Nanobody designs against a bacterial glutaredoxin

Target, bacterial glutaredoxin: MLFMKGTPDMPRCGFSAQTVACLRDAGAEFGAMDILPDPRIRQTLSAHSGWPTIPQLFIDGQLVGGCDIVTELHESGQLRELVKAAA

Starting nanobody (VHH), numbered sequentially along the chain: QVQLQESGGGLEQAGDSLRLSCAASGLTSGIVEDGWFRQAPGKEREFVAYISARSGNTYYTNSVKGRFTISRDNAKNTVYLQMNSLKPEDTAVYYCARLILIVTGRTFVRKIYWGQGTQVTVSS

The two are predicted to dock like this:
Amino acid sequence: MLFMKGTPDMPRCGFSAQTVACLRDAGAEFGAMDILPDPRIRQTLSAHSGWPTIPQLFIDGQLVGGCDIVTELHESGQLRELVKAAA
Amino acid sequence: QVQLQESGGGLEQAGDSLRLSCAASGLTSGIVEDGWFRQAPGKEREFVAYISARSGNTYYTNSVKGRFTISRDNAKNTVYLQMNSLKPEDTAVYYCARLILIVTGRTFVRKIYWGQGTQVTVSS
Repeated sequence: MLFMKGTPDMPRCGFSAQTVACLRDAGAEFGAMDILPDPRIRQTLSAHSGWPTIPQLFIDGQLVGGCDIVTELHESGQLRELVKAAA
Repeated sequence: QVQLQESGGGLEQAGDSLRLSCAASGLTSGIVEDGWFRQAPGKEREFVAYISARSGNTYYTNSVKGRFTISRDNAKNTVYLQMNSLKPEDTAVYYCARLILIVTGRTFVRKIYWGQGTQVTVSS
């Protein structure tokens, strides 16, 4: 699940757009939620994560990180392994 | 096993500048982001700024944009917060924090390490 500004087909910030590009390049199937229509979504994410950045990627209900973390994972090849479906 | 030690806090007048330092020690592996938080008396701890160790990308809370600058010296494993145009509302204990993400195959561990805090007091 990716919490982002905008949608995967119409991202509303560069950080969200770059995160989507990394996930698509890694072959991820992912759900997304636009946080802009409801400010309570961002407030809840900030309280849960303690690190209030957008976008935020969750895998199996656990927070991985935002754009810089996802980008670094993708550049190292690790994102592809994290998003693989179980065989 | 990461240890963070803040320094540079003190008493300043409104309009003055102050630079905080955060020296990190211990084993650091994985993906690293560093940040500064602050807590005023009677308030919850609030985010101030972060910097990504690899990209150098920064983000600031709105109340400090244009006045505060976060930076990193990789050789010294030290993070700085340059605080310009200080206001009485900046009075707080400032904490540095280090987020580490370690990935092994299909699993990951995400941890945030906190410093002890340094007091900044700004008088009018």

Every structure here was predicted, and every binding outcome was inferred from those structures rather than measured.

1. Val103→Gln and Arg106→Glu, both in CDR3, ranked far lower than the starting nanobody, which remained the working design. Val103 had rested against target Leu73, Gln78 and Leu82, and Arg106 against target Lys84. The variant could not be placed reliably, so its contacts were unknown. A polar amide may have suited the leucines poorly, but the edits were not tested separately.

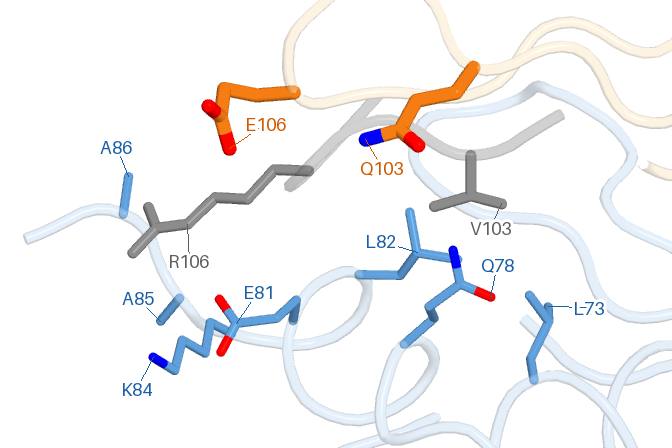
Val103→Gln and Arg106→Glu laid onto the earlier design's pose, with old side chains gray, new ones orange, and target residues including Leu73, Gln78, Leu82 and Lys84 blue. The close-ups each come from a single predicted structure, whose polar contacts are dashed; the text goes by what most predictions agree on, which may be fewer bonds.

2. Ile31→Pro in CDR1 and Ala97→Pro in CDR3 gave a poorer predicted binder. Pro31 still met target Ile69, Glu72 and Leu73, but Pro97 lost alanine's contact with target Trp51, and binder Glu33 lost its hydrogen bond to that tryptophan. Proline restricts the backbone, so either edit could have distorted its loop.

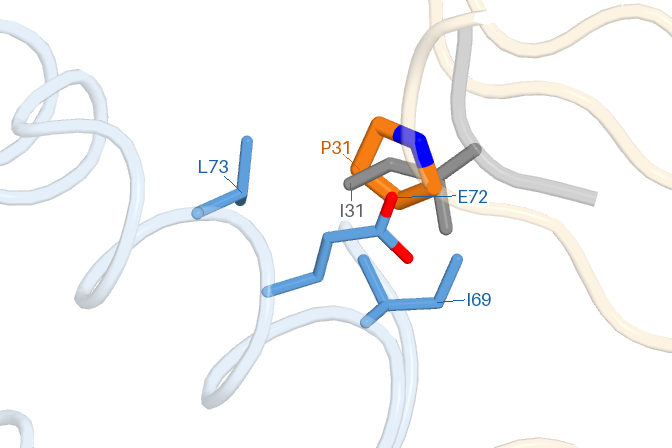
Ile31→Pro beside target Ile69, Glu72 and Leu73.

3. With Glu33→Asn in CDR1 and Arg106→Met in CDR3, the nanobody was predicted to bind worse. Glu33 had hydrogen-bonded to target Trp51 and touched Ile69, while lying near the like charge of target Asp68. Arg106 had touched target Lys84. Both edits removed a charge from beside a similar one, but no dependable pose emerged to explain the decline.

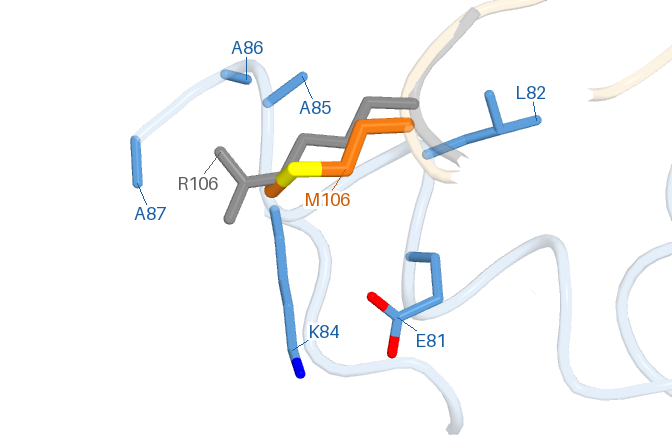
Arg106→Met near target Glu81, Leu82, Lys84 and Ala85.

4. Glu33→Val alone ranked about level with the working design and was not kept. Valine lay against target Trp51 and Ile69, giving up the hydrogen bond to Trp51 but also removing the negative charge near target Asp68. These effects may have cancelled. Elsewhere, binder Tyr59 reached target Thr53, and binder Ser55 lost its hydrogen bond to Asp68.

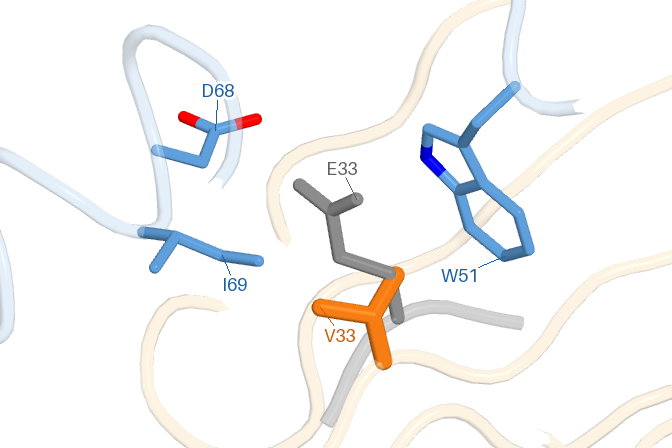
Glu33→Val with target Trp51, Asp68 and Ile69.

5. Tyr50→Arg and Ser55→Tyr, both in CDR2, made a better predicted binder, which became the working design. Both old residues had hydrogen-bonded to target Asp68. Arg50 kept the packing against target Trp51 and Thr53, and hydrogen-bonded instead to Thr53 and the Pro52 backbone. Tyr55 lay along the target helix at Asp68, Thr71, Glu72 and Glu75, hydrogen-bonding to Glu75 and the Glu72 backbone. Wider coverage of the helix and a positive charge near this acidic surface could each have helped.

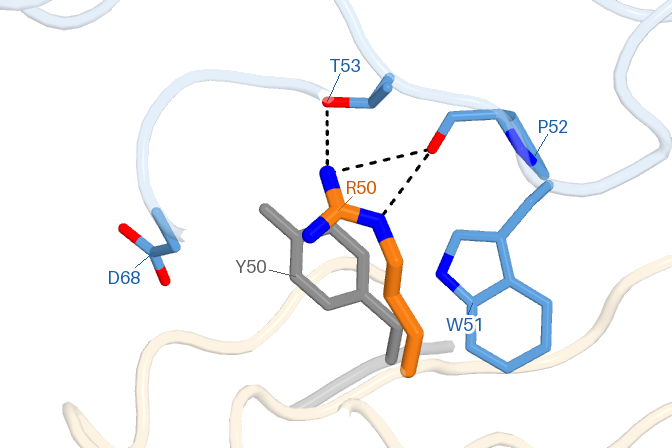
Tyr50→Arg among target Trp51, Pro52, Thr53 and Asp68.

6. Val103→Ile and Arg110→Lys in CDR3 scored below the new working design. Valine had touched target Gln78 and Leu82, whereas isoleucine touched Leu73 and Gln78. Lys110 replaced arginine's packing against target Leu63 with a hydrogen bond to its backbone. Both edits preserved chemical character, which suggested that side-chain shape mattered at one or both sites.

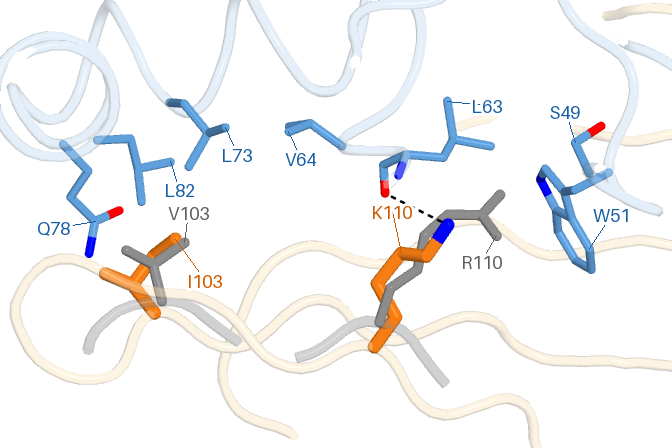
Val103→Ile and Arg110→Lys with target Leu63, Val64, Leu73, Gln78 and Leu82.

7. Arg110→Tyr by itself was predicted to bind more weakly. Tyrosine leaned on target Leu63, as arginine had. Binder Leu101 and Phe108 gained contacts with target Val64 and Ile59, respectively, while framework Phe37 of the binder lost touch with target Gly50. These mixed changes did not clearly explain the result.

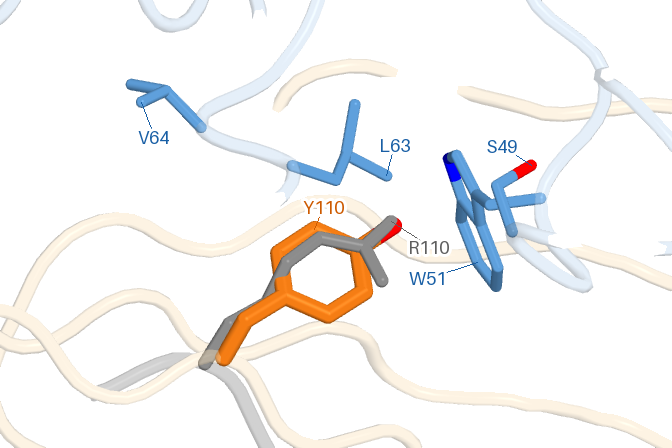
Arg110→Tyr near target Ser49, Trp51, Leu63 and Val64.

8. The CDR2 pair Arg50→Tyr and Tyr55→Thr ranked lower. Both new residues hydrogen-bonded to target Asp68, but arginine's bonds to target Pro52 and Thr53 disappeared, as did the bond from binder Ser52 to Asp68. The short threonine also failed to reach target Thr71, Glu72 and Glu75. Either edit could have carried the cost.

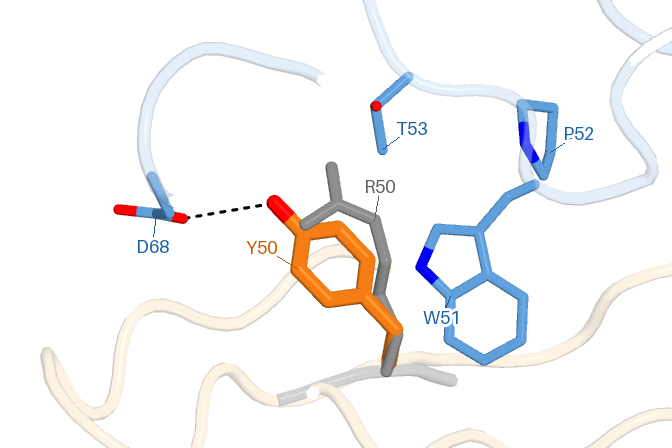
Arg50→Tyr with target Trp51, Pro52, Thr53 and Asp68.

9. Glu33→Phe in CDR1 with Ile112→Gln in CDR3 produced a poorer predicted binder. Both original residues had packed against target Trp51, with Glu33 also hydrogen-bonding to it. Phe33 sat against target Asp68, Ile69 and Glu72, and Gln112 only grazed the tryptophan. Binder Arg50 traded its hydrogen bonds for a salt bridge to Asp68. Looser enclosure of Trp51 was a plausible cause.

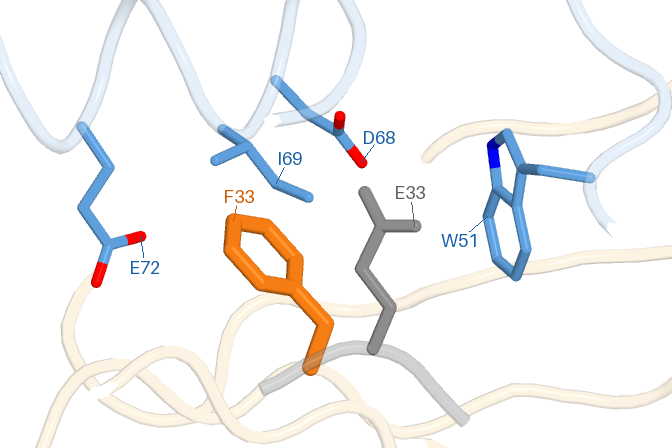
Glu33→Phe beside target Trp51, Asp68, Ile69 and Glu72.

10. Tyr55→Arg in CDR2 and Ala97→Gly in CDR3 left predicted binding about unchanged, and neither was carried forward. Arg55 replaced tyrosine's hydrogen bonds with salt bridges to target Asp68 and Glu75, although binder Arg54 lost its own bridge to Glu75. Without alanine's methyl group, Gly97 scarcely reached target Trp51. The gains and losses may have balanced.

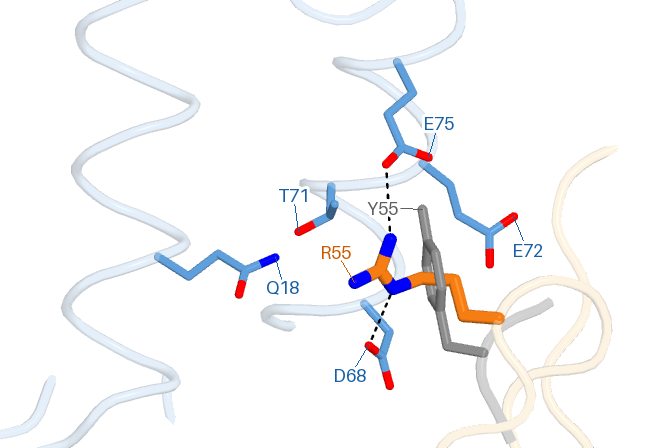
Tyr55→Arg with target Asp68, Thr71, Glu72 and Glu75.

11. Combining Ile31→Ser in CDR1 with Arg50→Tyr in CDR2 gave a variant that scored below the working design. Isoleucine had packed against target Ile69, Glu72 and Leu73, which the small, polar serine only brushed. Tyr50 retained contact with target Thr53 but lost arginine's hydrogen bonds and its packing against target Trp51. Reduced contact at either site could account for the drop.

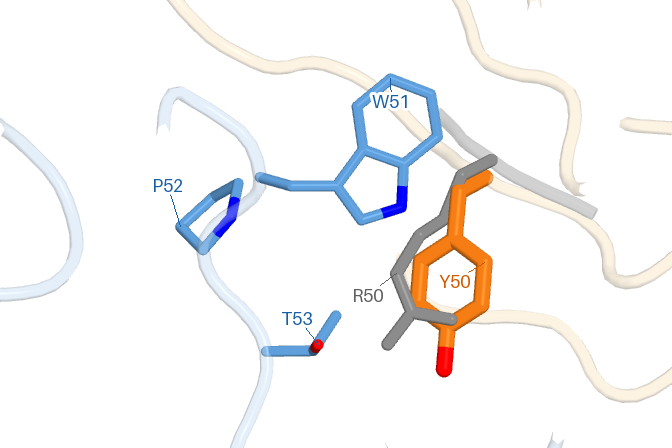
Arg50→Tyr near target Trp51, Pro52 and Thr53.

12. Tyr59→Asp in CDR2 and Leu101→Val in CDR3 ranked about the same as the working design, which was retained. Tyr59 had only skimmed target Arg42 and Pro52, and Asp59 was similarly marginal at target Thr53. Val101 touched target Ile69 in place of Leu73, perhaps an even hydrophobic exchange. Binder Arg50 swapped its hydrogen bonds for a salt bridge with target Asp68.

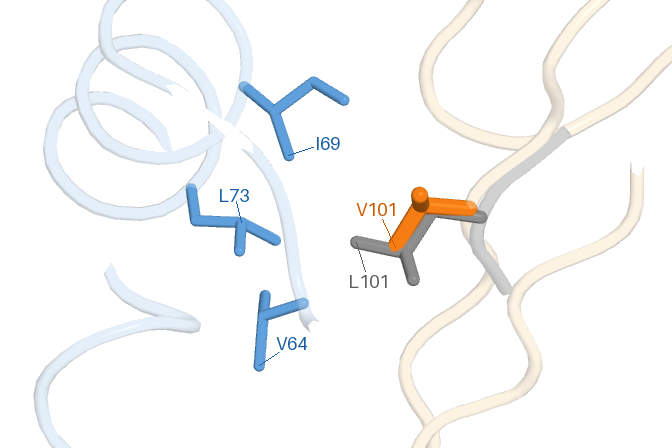
Leu101→Val beside target Val64, Ile69 and Leu73.

13. With Tyr59→Thr in CDR2 and Arg110→Tyr in CDR3, the nanobody was predicted to bind more tightly, and both edits joined the working design. Thr59 settled against target Thr53, where tyrosine had made little contact with the target. Tyr110 kept the contact with target Leu63, added Val64 and hydrogen-bonded to the target's Ser49 backbone. Binder Arg50 again exchanged its hydrogen bonds for a salt bridge to target Asp68. Since Arg110→Tyr alone had ranked lower in variant 7, Thr59 made the difference in this setting, possibly by letting the binder seat differently.

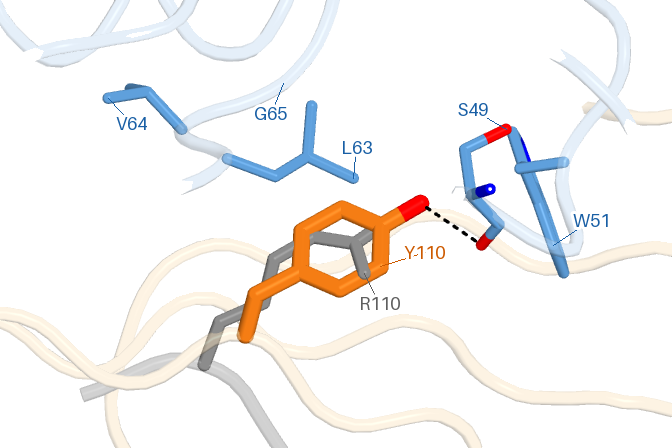
Arg110→Tyr with target Ser49, Trp51, Leu63, Val64 and Gly65.

14. Arg50→Tyr, this time alone, ranked far lower than the updated working design. Tyrosine touched only target Thr53, giving up the packing against Trp51 and the salt bridge with Asp68. Binder Tyr55, Thr59 and Leu99 also lost packing contacts. Arginine probably suited this site because its long side chain could lie against the tryptophan while its charged tip reached a polar partner.

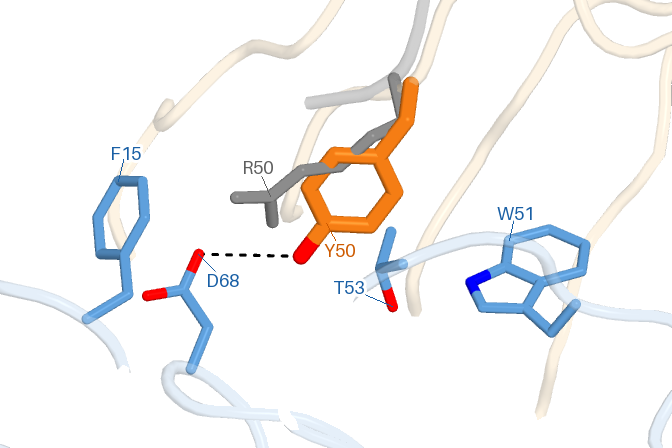
Arg50→Tyr among target Phe15, Trp51, Thr53 and Asp68.

15. The single CDR3 edit Arg106→Leu scored above the working design and was carried forward. Arginine had rested against target Ala85; leucine kept that contact and added Glu81, a turn away on the same helix. No other contacts changed. A compact hydrophobic side chain may have fitted this surface better, and it also removed a positive charge from the neighbourhood of target Lys84.

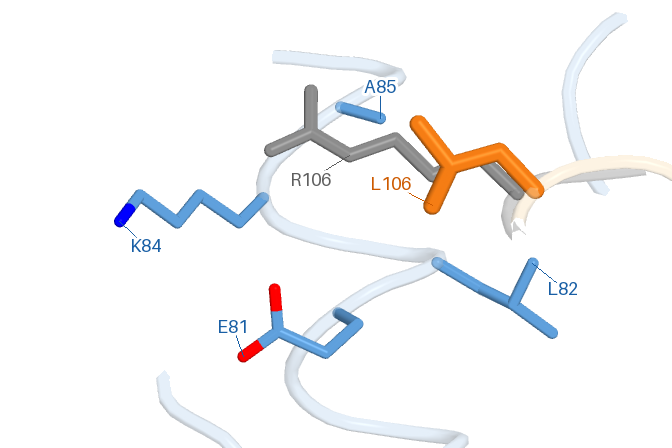
Arg106→Leu beside target Glu81, Leu82, Lys84 and Ala85.

16. Asp34→His in CDR1 and Lys111→Asn in CDR3 yielded a far poorer predicted binder. Asp34 had only grazed target Trp51, and Lys111 had made no consistent contact with the target. The variant's placement was uncertain, and the earlier contacts did not explain so large a fall.

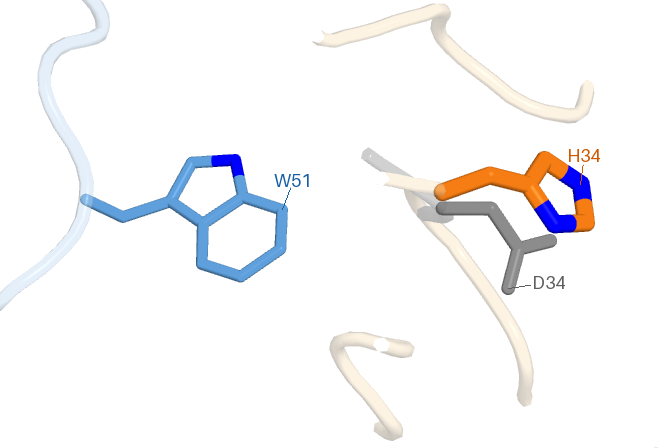
Asp34→His near target Trp51.

17. A variant with Ile31→Val in CDR1 and Arg50→Tyr in CDR2 was predicted to bind far worse. No trustworthy pose was obtained. The edits shortened the side chain facing target Ile69, Glu72 and Leu73 and removed the charge paired with target Asp68. Variant 14 suggested that losing Arg50 could have been enough, leaving the effect of Val31 unknown.

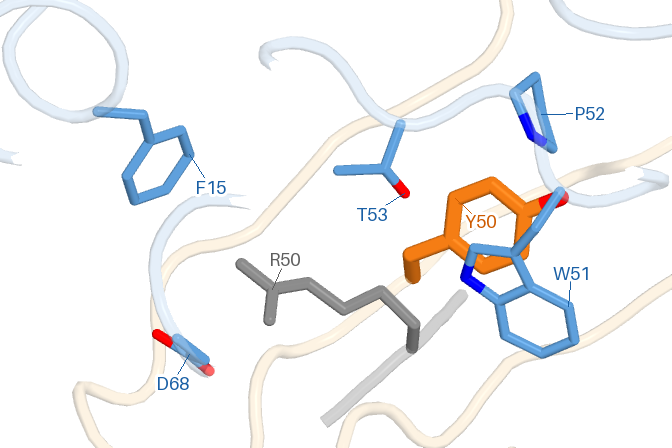
Arg50→Tyr with target Phe15, Trp51, Pro52, Thr53 and Asp68.

18. Gly35→Thr in CDR1 and Tyr110→Ser in CDR3 scored far below the working design. Thr35 pressed against target Trp51, which glycine had hardly touched, while binder Glu33 lost its packing and hydrogen bond there. Ser110 bonded to the backbone of target Leu63 but lost tyrosine's packing against Leu63 and Val64 and its bond to target Ser49. Crowding at the tryptophan, loss of the tyrosine ring, or both may have been responsible.

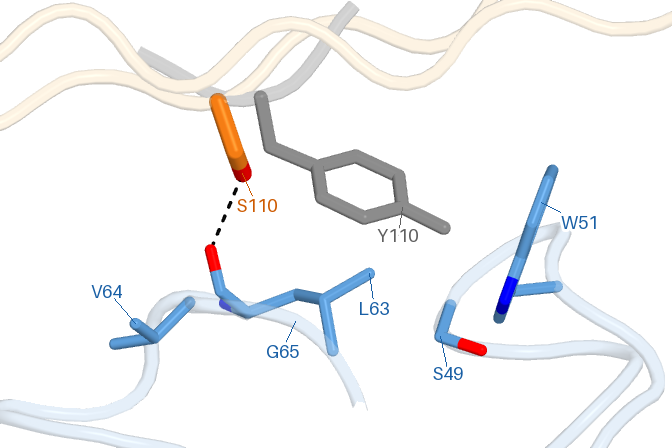
Tyr110→Ser beside target Ser49, Trp51, Leu63 and Val64.

19. Asp34→His alone ranked far lower, showing that this edit could produce a fall like that of variant 16 without Lys111→Asn. Again the complex could not be modelled with confidence. Aspartate's faint contact with target Trp51 offered no explanation; it may instead have supported the shape of the binder's own loops.

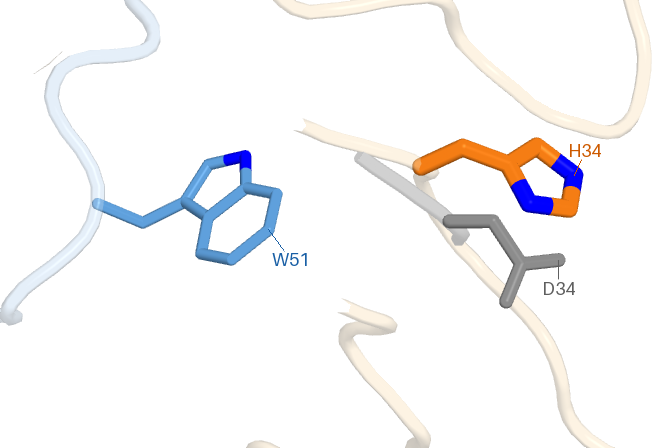
Asp34→His with target Trp51.

The best design overall was variant 15, which carried Tyr50→Arg, Ser55→Tyr, Tyr59→Thr, Arg106→Leu and Arg110→Tyr. It ranked far higher than the starting nanobody, and its interface was predicted with confidence.

Final sequence: QVQLQESGGGLEQAGDSLRLSCAASGLTSGIVEDGWFRQAPGKEREFVARISARYGNTTYTNSVKGRFTISRDNAKNTVYLQMNSLKPEDTAVYYCARLILIVTGLTFVYKIYWGQGTQVTVSS

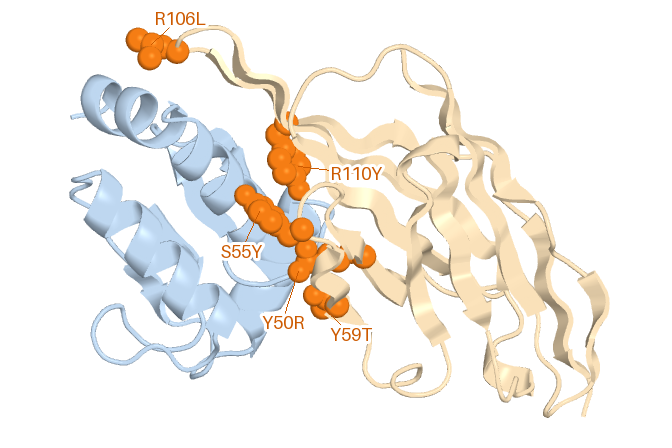
The whole final complex, with the target pale blue, the binder pale orange and the side chains that differ from the start as orange spheres.

The predictions favored a binder that surrounded target Trp51, using Glu33, Phe37, Arg50, Ala97, Leu99 and Ile112, and offered positive charges and hydrogen-bond donors to the acidic helix bearing target Asp68, Glu72 and Glu75. Binder Arg50 linked these regions and was strongly preferred to tyrosine. Binder Ser52, Arg54, Tyr55 and Asn57 lined the helix. Position 55 appeared to suit a long side chain with a polar tip, while position 33 accepted valine as well as glutamate in the starting design.

Elsewhere, the favored design relied largely on nonpolar packing: binder Ile31 and Leu101 against target Ile69 and Leu73, binder Phe108 against target Ile59, Val64 and Leu82, and binder Leu106 against target Glu81 and Ala85. Binder Tyr110, over target Leu63 and Val64, was favored only in company with the small, polar Thr59.

The predictions argued most clearly against tyrosine at binder position 50 and histidine at 34, even though the latter site hardly met the target. With less certainty, because the edits came in pairs, they also discouraged prolines at binder positions 31 and 97, added bulk at 33 and 35, and polar replacements for Ile31, Val103 and Ile112.